A helical leucine, flanked by small nonpolar side chains and two turns from an aspartate, marks the site on this target, a DUF1659 domain-containing protein from Eubacteriales. The binder is a 125-residue nanobody, numbered sequentially rather than by an antibody scheme. All structures and binding outcomes here are computed, and none is measured.

Target sequence: MPVTRVATGSALRLVLQTGVDEQGNPITRNKTLSNVKTSASDEDVYAVAALLAGLQDYGVNNILRIDSGALQNS

Starting binder: QVQLVESGGGSVQAGGSLRLSCVASGDTSGIRVMGWFRQAPGKEREGVAALTMKTGFTYYADSVKGRFTVSLDNAKNTVYLQMNSLKPEDTALYYCAALAYRRTSDGSLEPRIYWGQGTQVTVSA

Folding the sequences together gives this model.
């Protein structure tokens, strides 16, 4: 039997720029929003993230989607 | 431009319910997401719930999941937040927000976020 993947979760992560170091590189902090539906499209997740980023005092460097899955033999 | 007007705030006892409304007017065709935010005294403003206009995808903060429901009436350009099983920690100024894309003069799309003025929700023990 082939190995299958069962989706177990999705999360949305905002990578926020909180400052700049002595070399001019960005210093970042993550804000992770859990409980994103695994079936949600990337377009919907991005749109929600874009709205939520409007709350941050910091600039948003990246908006990431993190998906988790379990591997199993069926 | 987009204008957002909230209503439905008030005072309730713990365990009670309130329904907030947010009516969008103006150039609403570009709105991609509408959502609800709240800010309690001494705390940072936080996202509570959001709904995508085209697909109806919903997102809820962990603190309200299972108690709050966001919904849309397309015919009235109105987004609702049904708040059930309210707790004193839900006390806050609640804001409606909308994300819209605007085409700039050079043809690119830029995101804009529009905010309402807020409606107060107070939950007593």
């Amino acid at each position: 039997m082939p190995v299958t993947r069962v989706a177990t979760g999705s999360a949305l992560r905002l990578v926020l720029q909180t400052g700049v170091d002595e070399q001019g590189n960005p210093i970042t902090r993550n804000k992770t929003l859990s409980n994103v539906k695994t079936s949600a499209s990337d377009e919907d997740v991005y749109a929600v993230a874009a709205l939520l980023a409007g709350l941050q005092d910091y600039g948003v460097n990246n908006i990431l989607r993190i998906d988790s899955g379990a591997l199993q033999n069926s | 431009q987009v204008q957002l007007v909230e209503s439905g705030g008030g005072s309730v006892q713990a365990g009670g319910s309130l329904r907030l409304s947010c009516v969008a007017s103006g150039d609403t065709s570009g709105i991609r997401v509408m959502g609800w935010f709240r800010q309690a005294p001494g705390k940072e403003r936080e996202g509570v719930a959001a709904l995508t206009m085209k697909t109806g995808f919903t997102y809820y903060a962990d603190s309200v999941k299972g108690r709050f429901t966001v919904s849309l009436d397309n015919a009235k350009n109105t987004v609702y937040l049904q708040m059930n099983s309210l707790k004193p920690e839900d006390t806050a100024l609640y804001y409606c927000a909308a994300l819209a894309y605007r085409r700039t003069s050079d043809g690119s799309l830029e995101p804009r976020i529009y905010w309402g003025q807020g409606t107060q929700v107070t939950v007593s023990a």

Initially, binder V33, F37, L99 and I113 surround that leucine, target L51, while binder T52, T55 and F57 in CDR2 meet the aspartate, target D44. Every replacement is in the binder, and each mutant is made from and compared with the baseline, the best design so far.

After M34A, T52R, F57R and Y101W, the binder is predicted to lose affinity. T52 and F57 both rest against target D44, and F57 also covers target A40 and V48. Arginines could complement the acid but may be too long here, although the mutant cannot be placed reliably enough to tell.

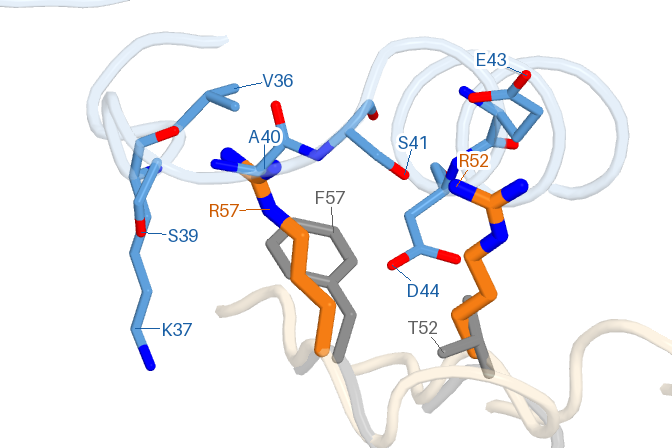
F57R and T52R, overlaid on the baseline pose near target A40 and D44, with old side chains gray, new ones orange and target residues blue. Dashes in these pictures mark polar contacts in a single prediction; the text counts only contacts that most of the models share.

The mutant carrying A50L, T52I, F57M and A98F has lower computed affinity than the baseline, and its binding mode is uncertain. Binder A50 lies against target V48 and binder A98 grazes target L51, so larger side chains may crowd the helix.

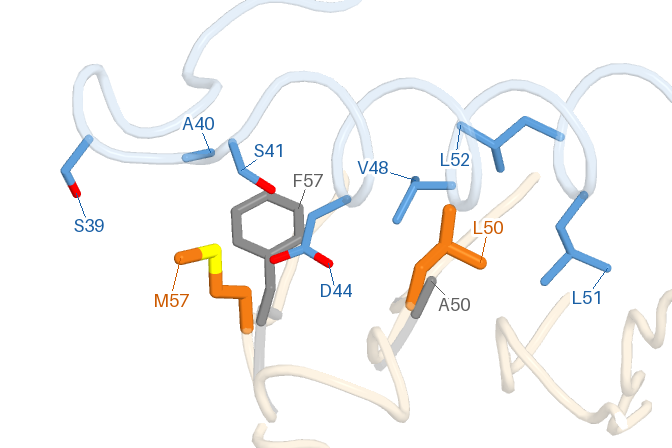
F57M and A50L, overlaid on the baseline pose near target D44 and V48.

With V33A, F57Y, A97M and I113V in place, the binder is predicted to outbind the baseline. Y57 keeps the phenylalanine's contacts and adds a hydrogen bond to the backbone of target K37. M97 reaches target L51 and L55, where alanine only brushed L51. V113 meets target G54 as well as L51, while A33 eases away from target A47 and L51.

Elsewhere, binder T52 gains a hydrogen bond to target D44, and binder F37 loses target L51 and L52. Binder R45 trades packing against target L55 for a hydrogen bond to its backbone and a salt bridge with target D57. The new polar bonds and the methionine's fit plausibly help, though no replacement is isolated. All four carry forward.

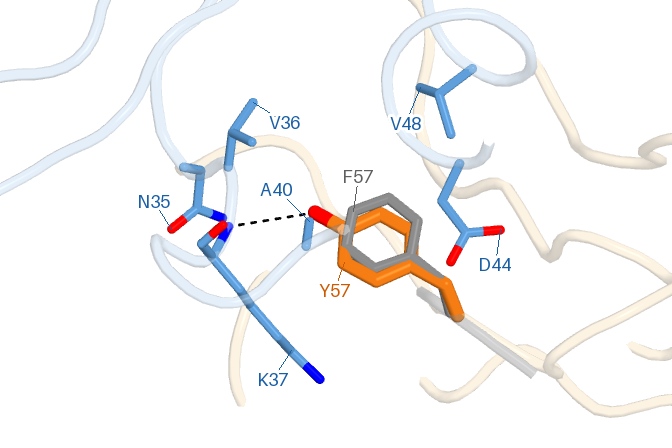
F57Y beside target K37, A40, D44 and V48.

For T58Q, the predicted result is improved binding. Threonine skims target K37, whereas glutamine has no lasting partner. Binder R45 regains packing against target L55 and binder A50 loosens from target V48, but these shifts do not clearly explain the gain. Q58 joins the baseline.

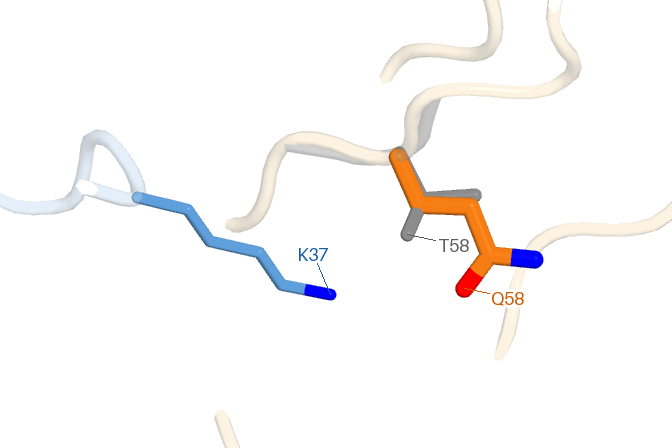
T58Q near target K37.

The complex bearing A50E, K54M, Y57W and Y59S is modelled as far looser than the baseline, with no dependable geometry. The replacements remove K54's salt bridge to target E43 and the Y59 ring that lies against target N35, V48 and L52. E50 may also force a charge beside nonpolar target V48 and L51.

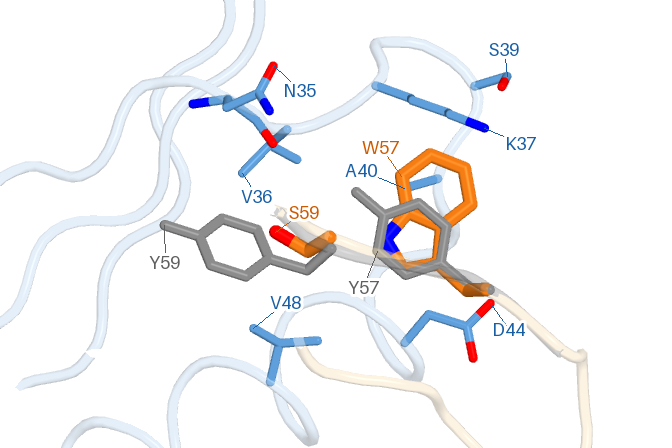
Y57W and Y59S, overlaid on the baseline pose near target N35, K37 and V48.

Under A33Y, T55N, M97K and A98I, predicted affinity is greatly diminished. No clear pose emerges, but lysine would bring a charge to where M97 contacts target L51 and L55. Tyrosine may also overfill the space beside target A47.

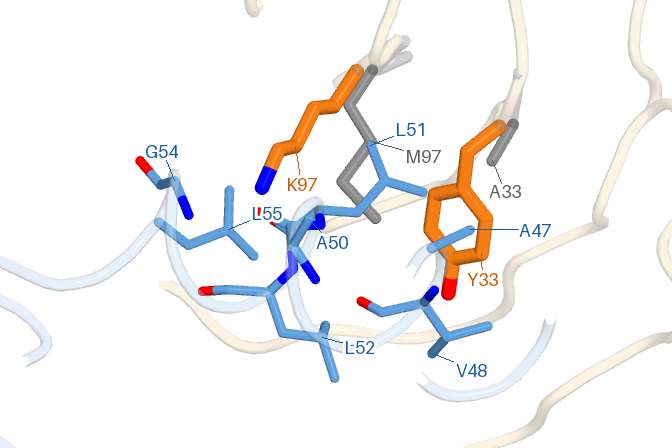
M97K and A33Y, overlaid on the baseline pose near target A47, L51 and L55.

After T52I, T55D, Y59S and L99F, the binder is expected to show a large loss in affinity, and its placement is unresolved. Both baseline threonines hydrogen-bond to target D44. An isoleucine side chain cannot do so, and aspartate would probably repel the acid.

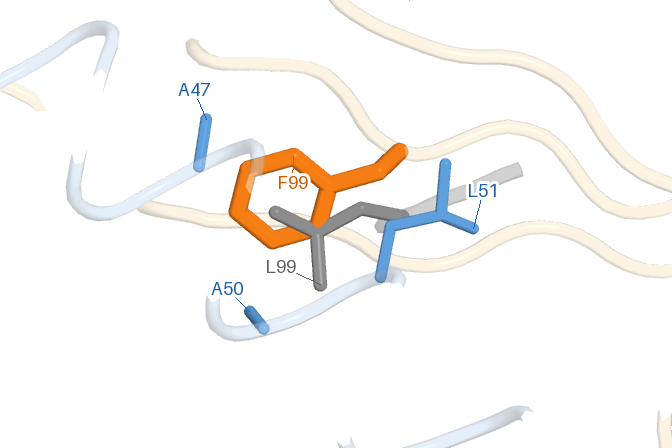
L99F near target A47, A50 and L51.

Mutant P111E has computed affinity similar to the baseline and is not kept. Proline makes no persistent contact and glutamate only grazes target Y46, consistent with a position at the rim.

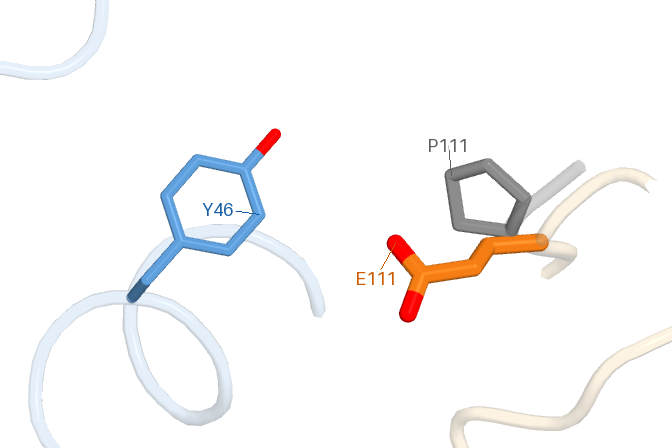
P111E near target Y46.

With K54R, Y57D, Y59H and Y101R in place, the binder is predicted to fall far short of the baseline. Its new contacts are uncertain, but both tyrosines covering target V48 are gone, and D57 in the binder would bring like charge toward target D44.

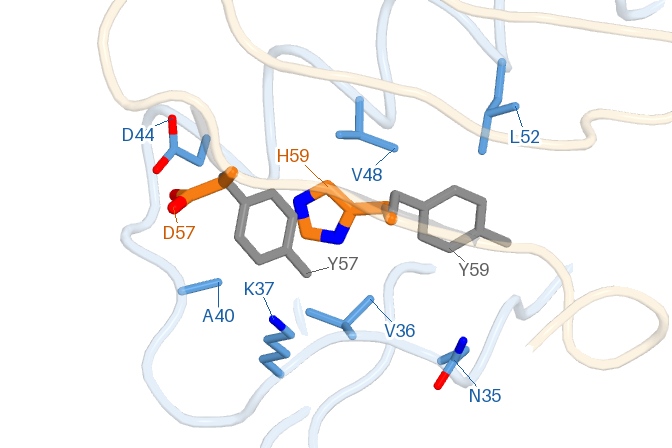
Y57D and Y59H, overlaid on the baseline pose near target N35, D44 and V48.

For A33I, K54R, T55I and L99P, the prediction is much poorer binding, without a settled pose. I55 lacks the hydroxyl that bonds to target D44. Proline probably cannot match leucine's coverage of target A47, A50 and L51, and may distort CDR3.

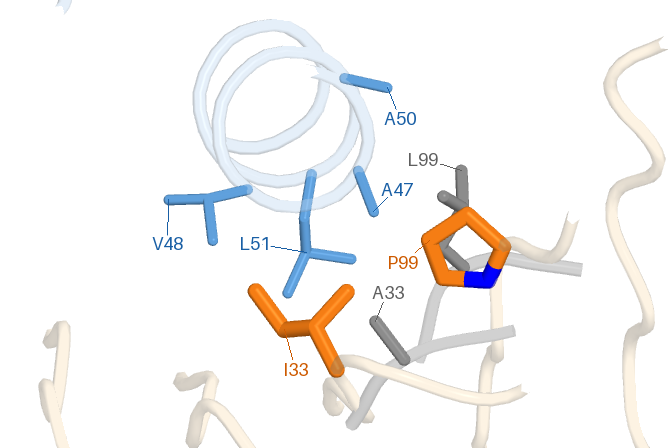
L99P and A33I near target A47, A50 and L51.

The complex bearing A33Y, A50L, Y59I and M97Q is expected to be far looser, and its arrangement is ill defined. Two alanines that lightly touch the target helix become bulky, while a polar amide replaces the methionine against target L51 and L55. Crowding and weaker nonpolar packing may both contribute.

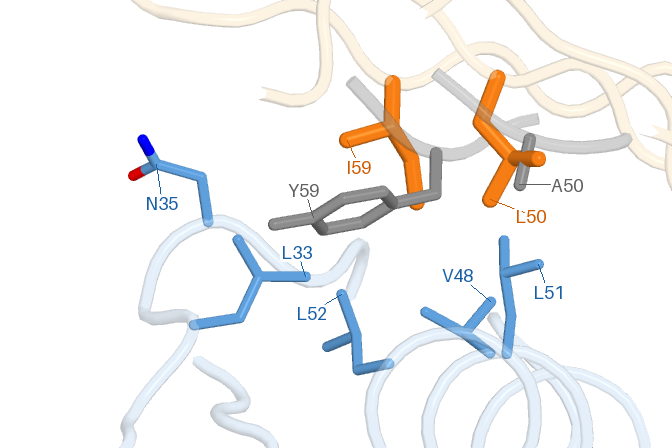
Y59I and A50L near target N35, V48 and L52.

With Y101L alone, modelled affinity is sharply diminished. Tyrosine only brushes target Y46, and leucine makes no stable contact. So small a difference does not explain so large a loss.

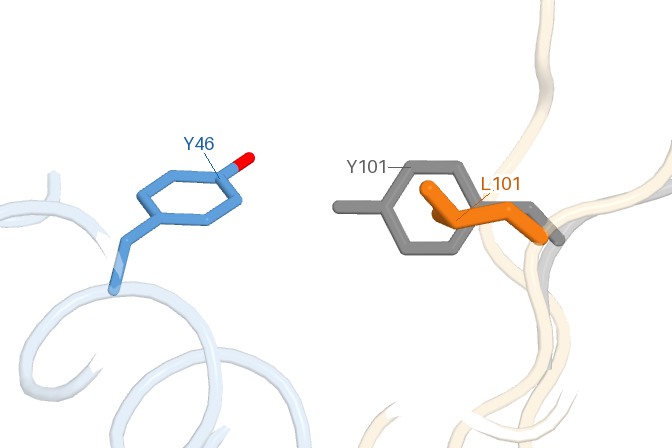
Y101L near target Y46.

After M53L, the binder shows predicted parity with the baseline, which stays unchanged. Neither side chain holds a target contact, and a hydrogen bond from binder D62 to target S34 disappears at no evident cost.

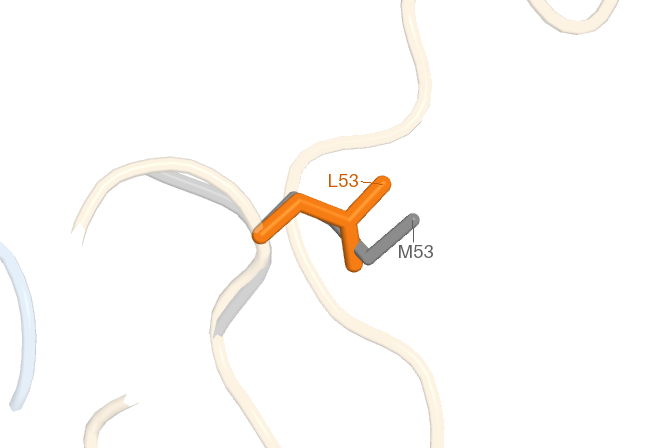
M53L, with no target residue close enough to be drawn.

The mutant combining A33R, Y57R, Y59T and L99A has far lower computed affinity and no trustworthy pose. It gives up both rings over target V48 and the leucine against target A47, A50 and L51, probably stripping away much of the nonpolar interface.

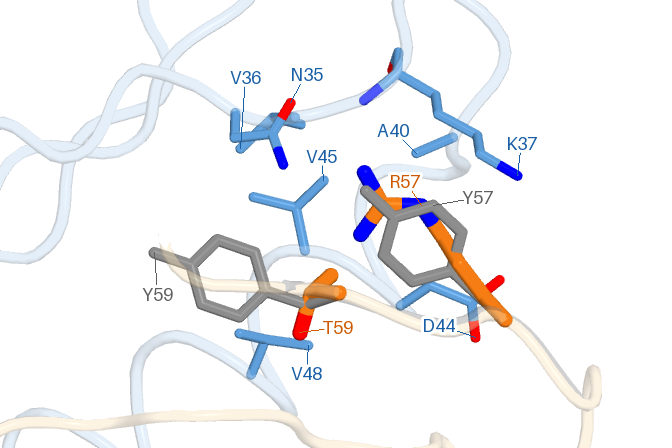
Y57R and Y59T, overlaid on the baseline pose near target N35, D44 and V48.

With K54E, Y57F, M97A and P111Q in place, the binder is predicted to underperform the baseline by a wide margin. E54 loses the salt bridge to target E43, F57 still packs but loses the bond to target K37, and A97 scarcely reaches target L51 and L55. Binder T52 also loses its hydrogen bond to target D44. Renewed packing of binder F37 against target L51 and L52, and light contact between Q111 and target Y46 and A50, apparently do not compensate.

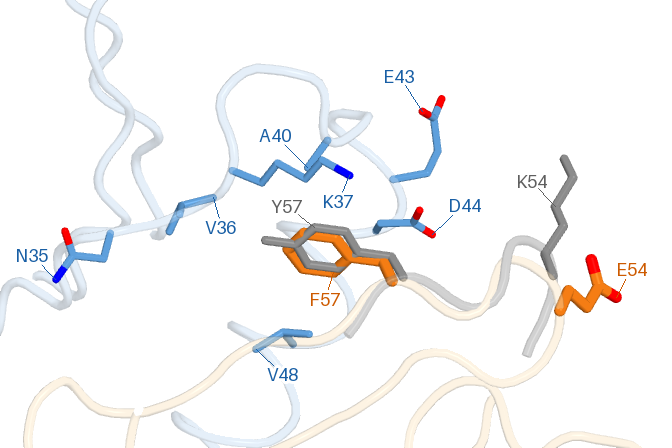
Y57F and K54E near target K37, E43 and D44.

For T52R, T55V, Y57I and L99I, the computed result is much poorer binding. The mutant cannot be positioned with confidence, but it lacks the hydroxyls with which the baseline bonds to target D44 and the backbone of target K37, a likely cost.

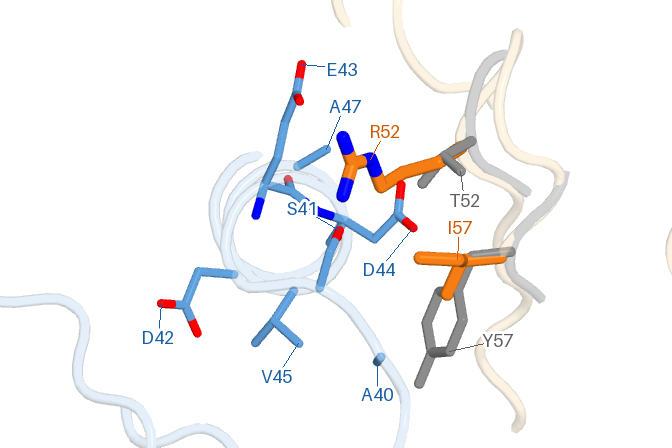
Y57I and T52R, overlaid on the baseline pose near target A40 and D44.

The complex bearing L99K is predicted to be far looser than the baseline. Leucine fits against target A47, A50 and L51, whereas lysine yields no reliable pose. This single replacement suggests that the patch, which offers no countercharge, needs a nonpolar partner.

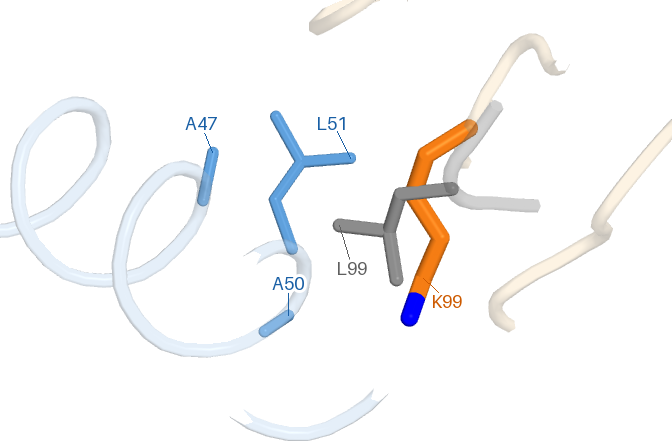
L99K near target A47, A50 and L51.

With Y57R alone, expected affinity is greatly diminished and the binding mode becomes unclear. Although target D44 is close, charge attraction apparently cannot replace a ring that covers target A40, D44 and V48 while presenting a hydroxyl to the backbone of target K37.

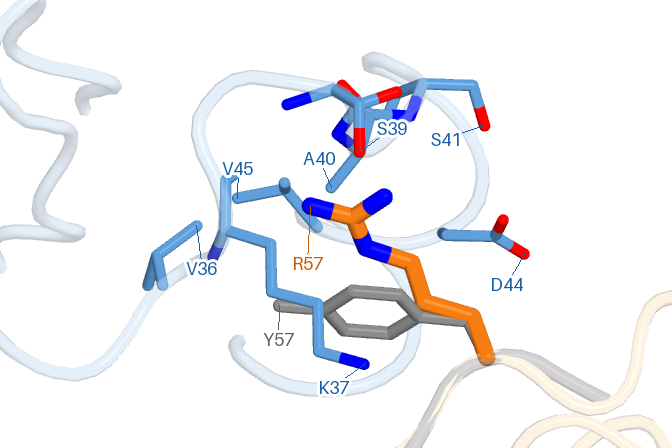
Y57R, overlaid on the baseline pose near target K37, A40 and D44.

After M53L, A100L, Y101V and P111E, the binder is predicted to gain affinity, and all four are kept. Unlike proline, E111 hydrogen-bonds to target Y46 and rests against it. V101 gives up tyrosine's light touch on that residue, and positions 53 and 100 still make no steady contact. Since M53L and P111E are each neutral alone, the changes at 100 and 101 may help glutamate reach target Y46, although no mutant isolates this effect.

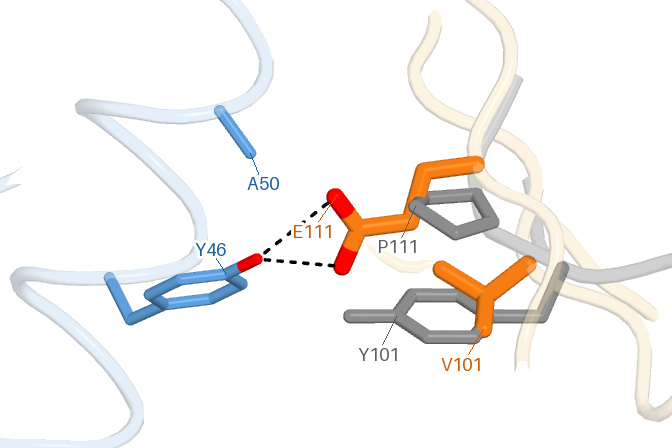
P111E and Y101V near target Y46 and A50.

This mutant is the best design overall, with predicted binding far better than at the start. It carries V33A, M53L, F57Y, T58Q, A97M, A100L, Y101V, P111E and I113V.

Final binder: QVQLVESGGGSVQAGGSLRLSCVASGDTSGIRAMGWFRQAPGKEREGVAALTLKTGYQYYADSVKGRFTVSLDNAKNTVYLQMNSLKPEDTALYYCMALLVRRTSDGSLEERVYWGQGTQVTVSA

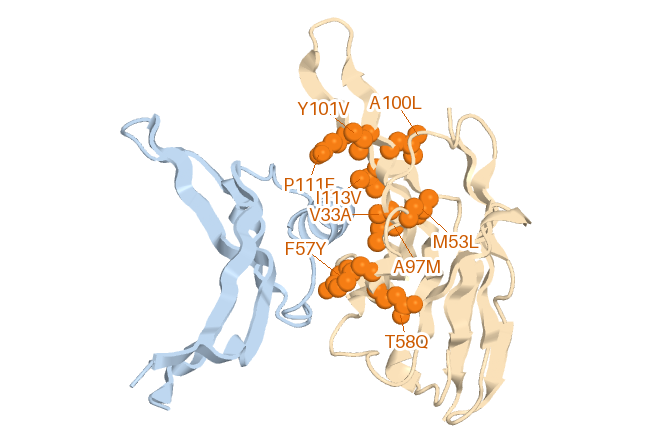
The final complex, with the target pale blue, the binder pale orange and side chains that differ from the start as orange spheres.

The predictions favor a binder that covers the target's nonpolar helical face, from A47 to L55, with hydrophobic side chains: L99, M97 and V113, supported by F37 and W115. They also favor tyrosines at binder 57 and 59 over target V48, the former bonding to the backbone of target K37. Around this core, the preferred design pairs binder T52 and T55 with target D44, binder K54 with target E43, binder R45 with target D57, and binder E111 with target Y46.

The clearest replacements to avoid are L99K, Y57R and Y101L, each strongly disfavored alone, although valine at 101 is accepted in combination. Evidence from combined replacements, which is less certain, argues for keeping binder 33, 50 and 98 small, position 97 long and nonpolar, and the hydroxyls facing target D44 intact.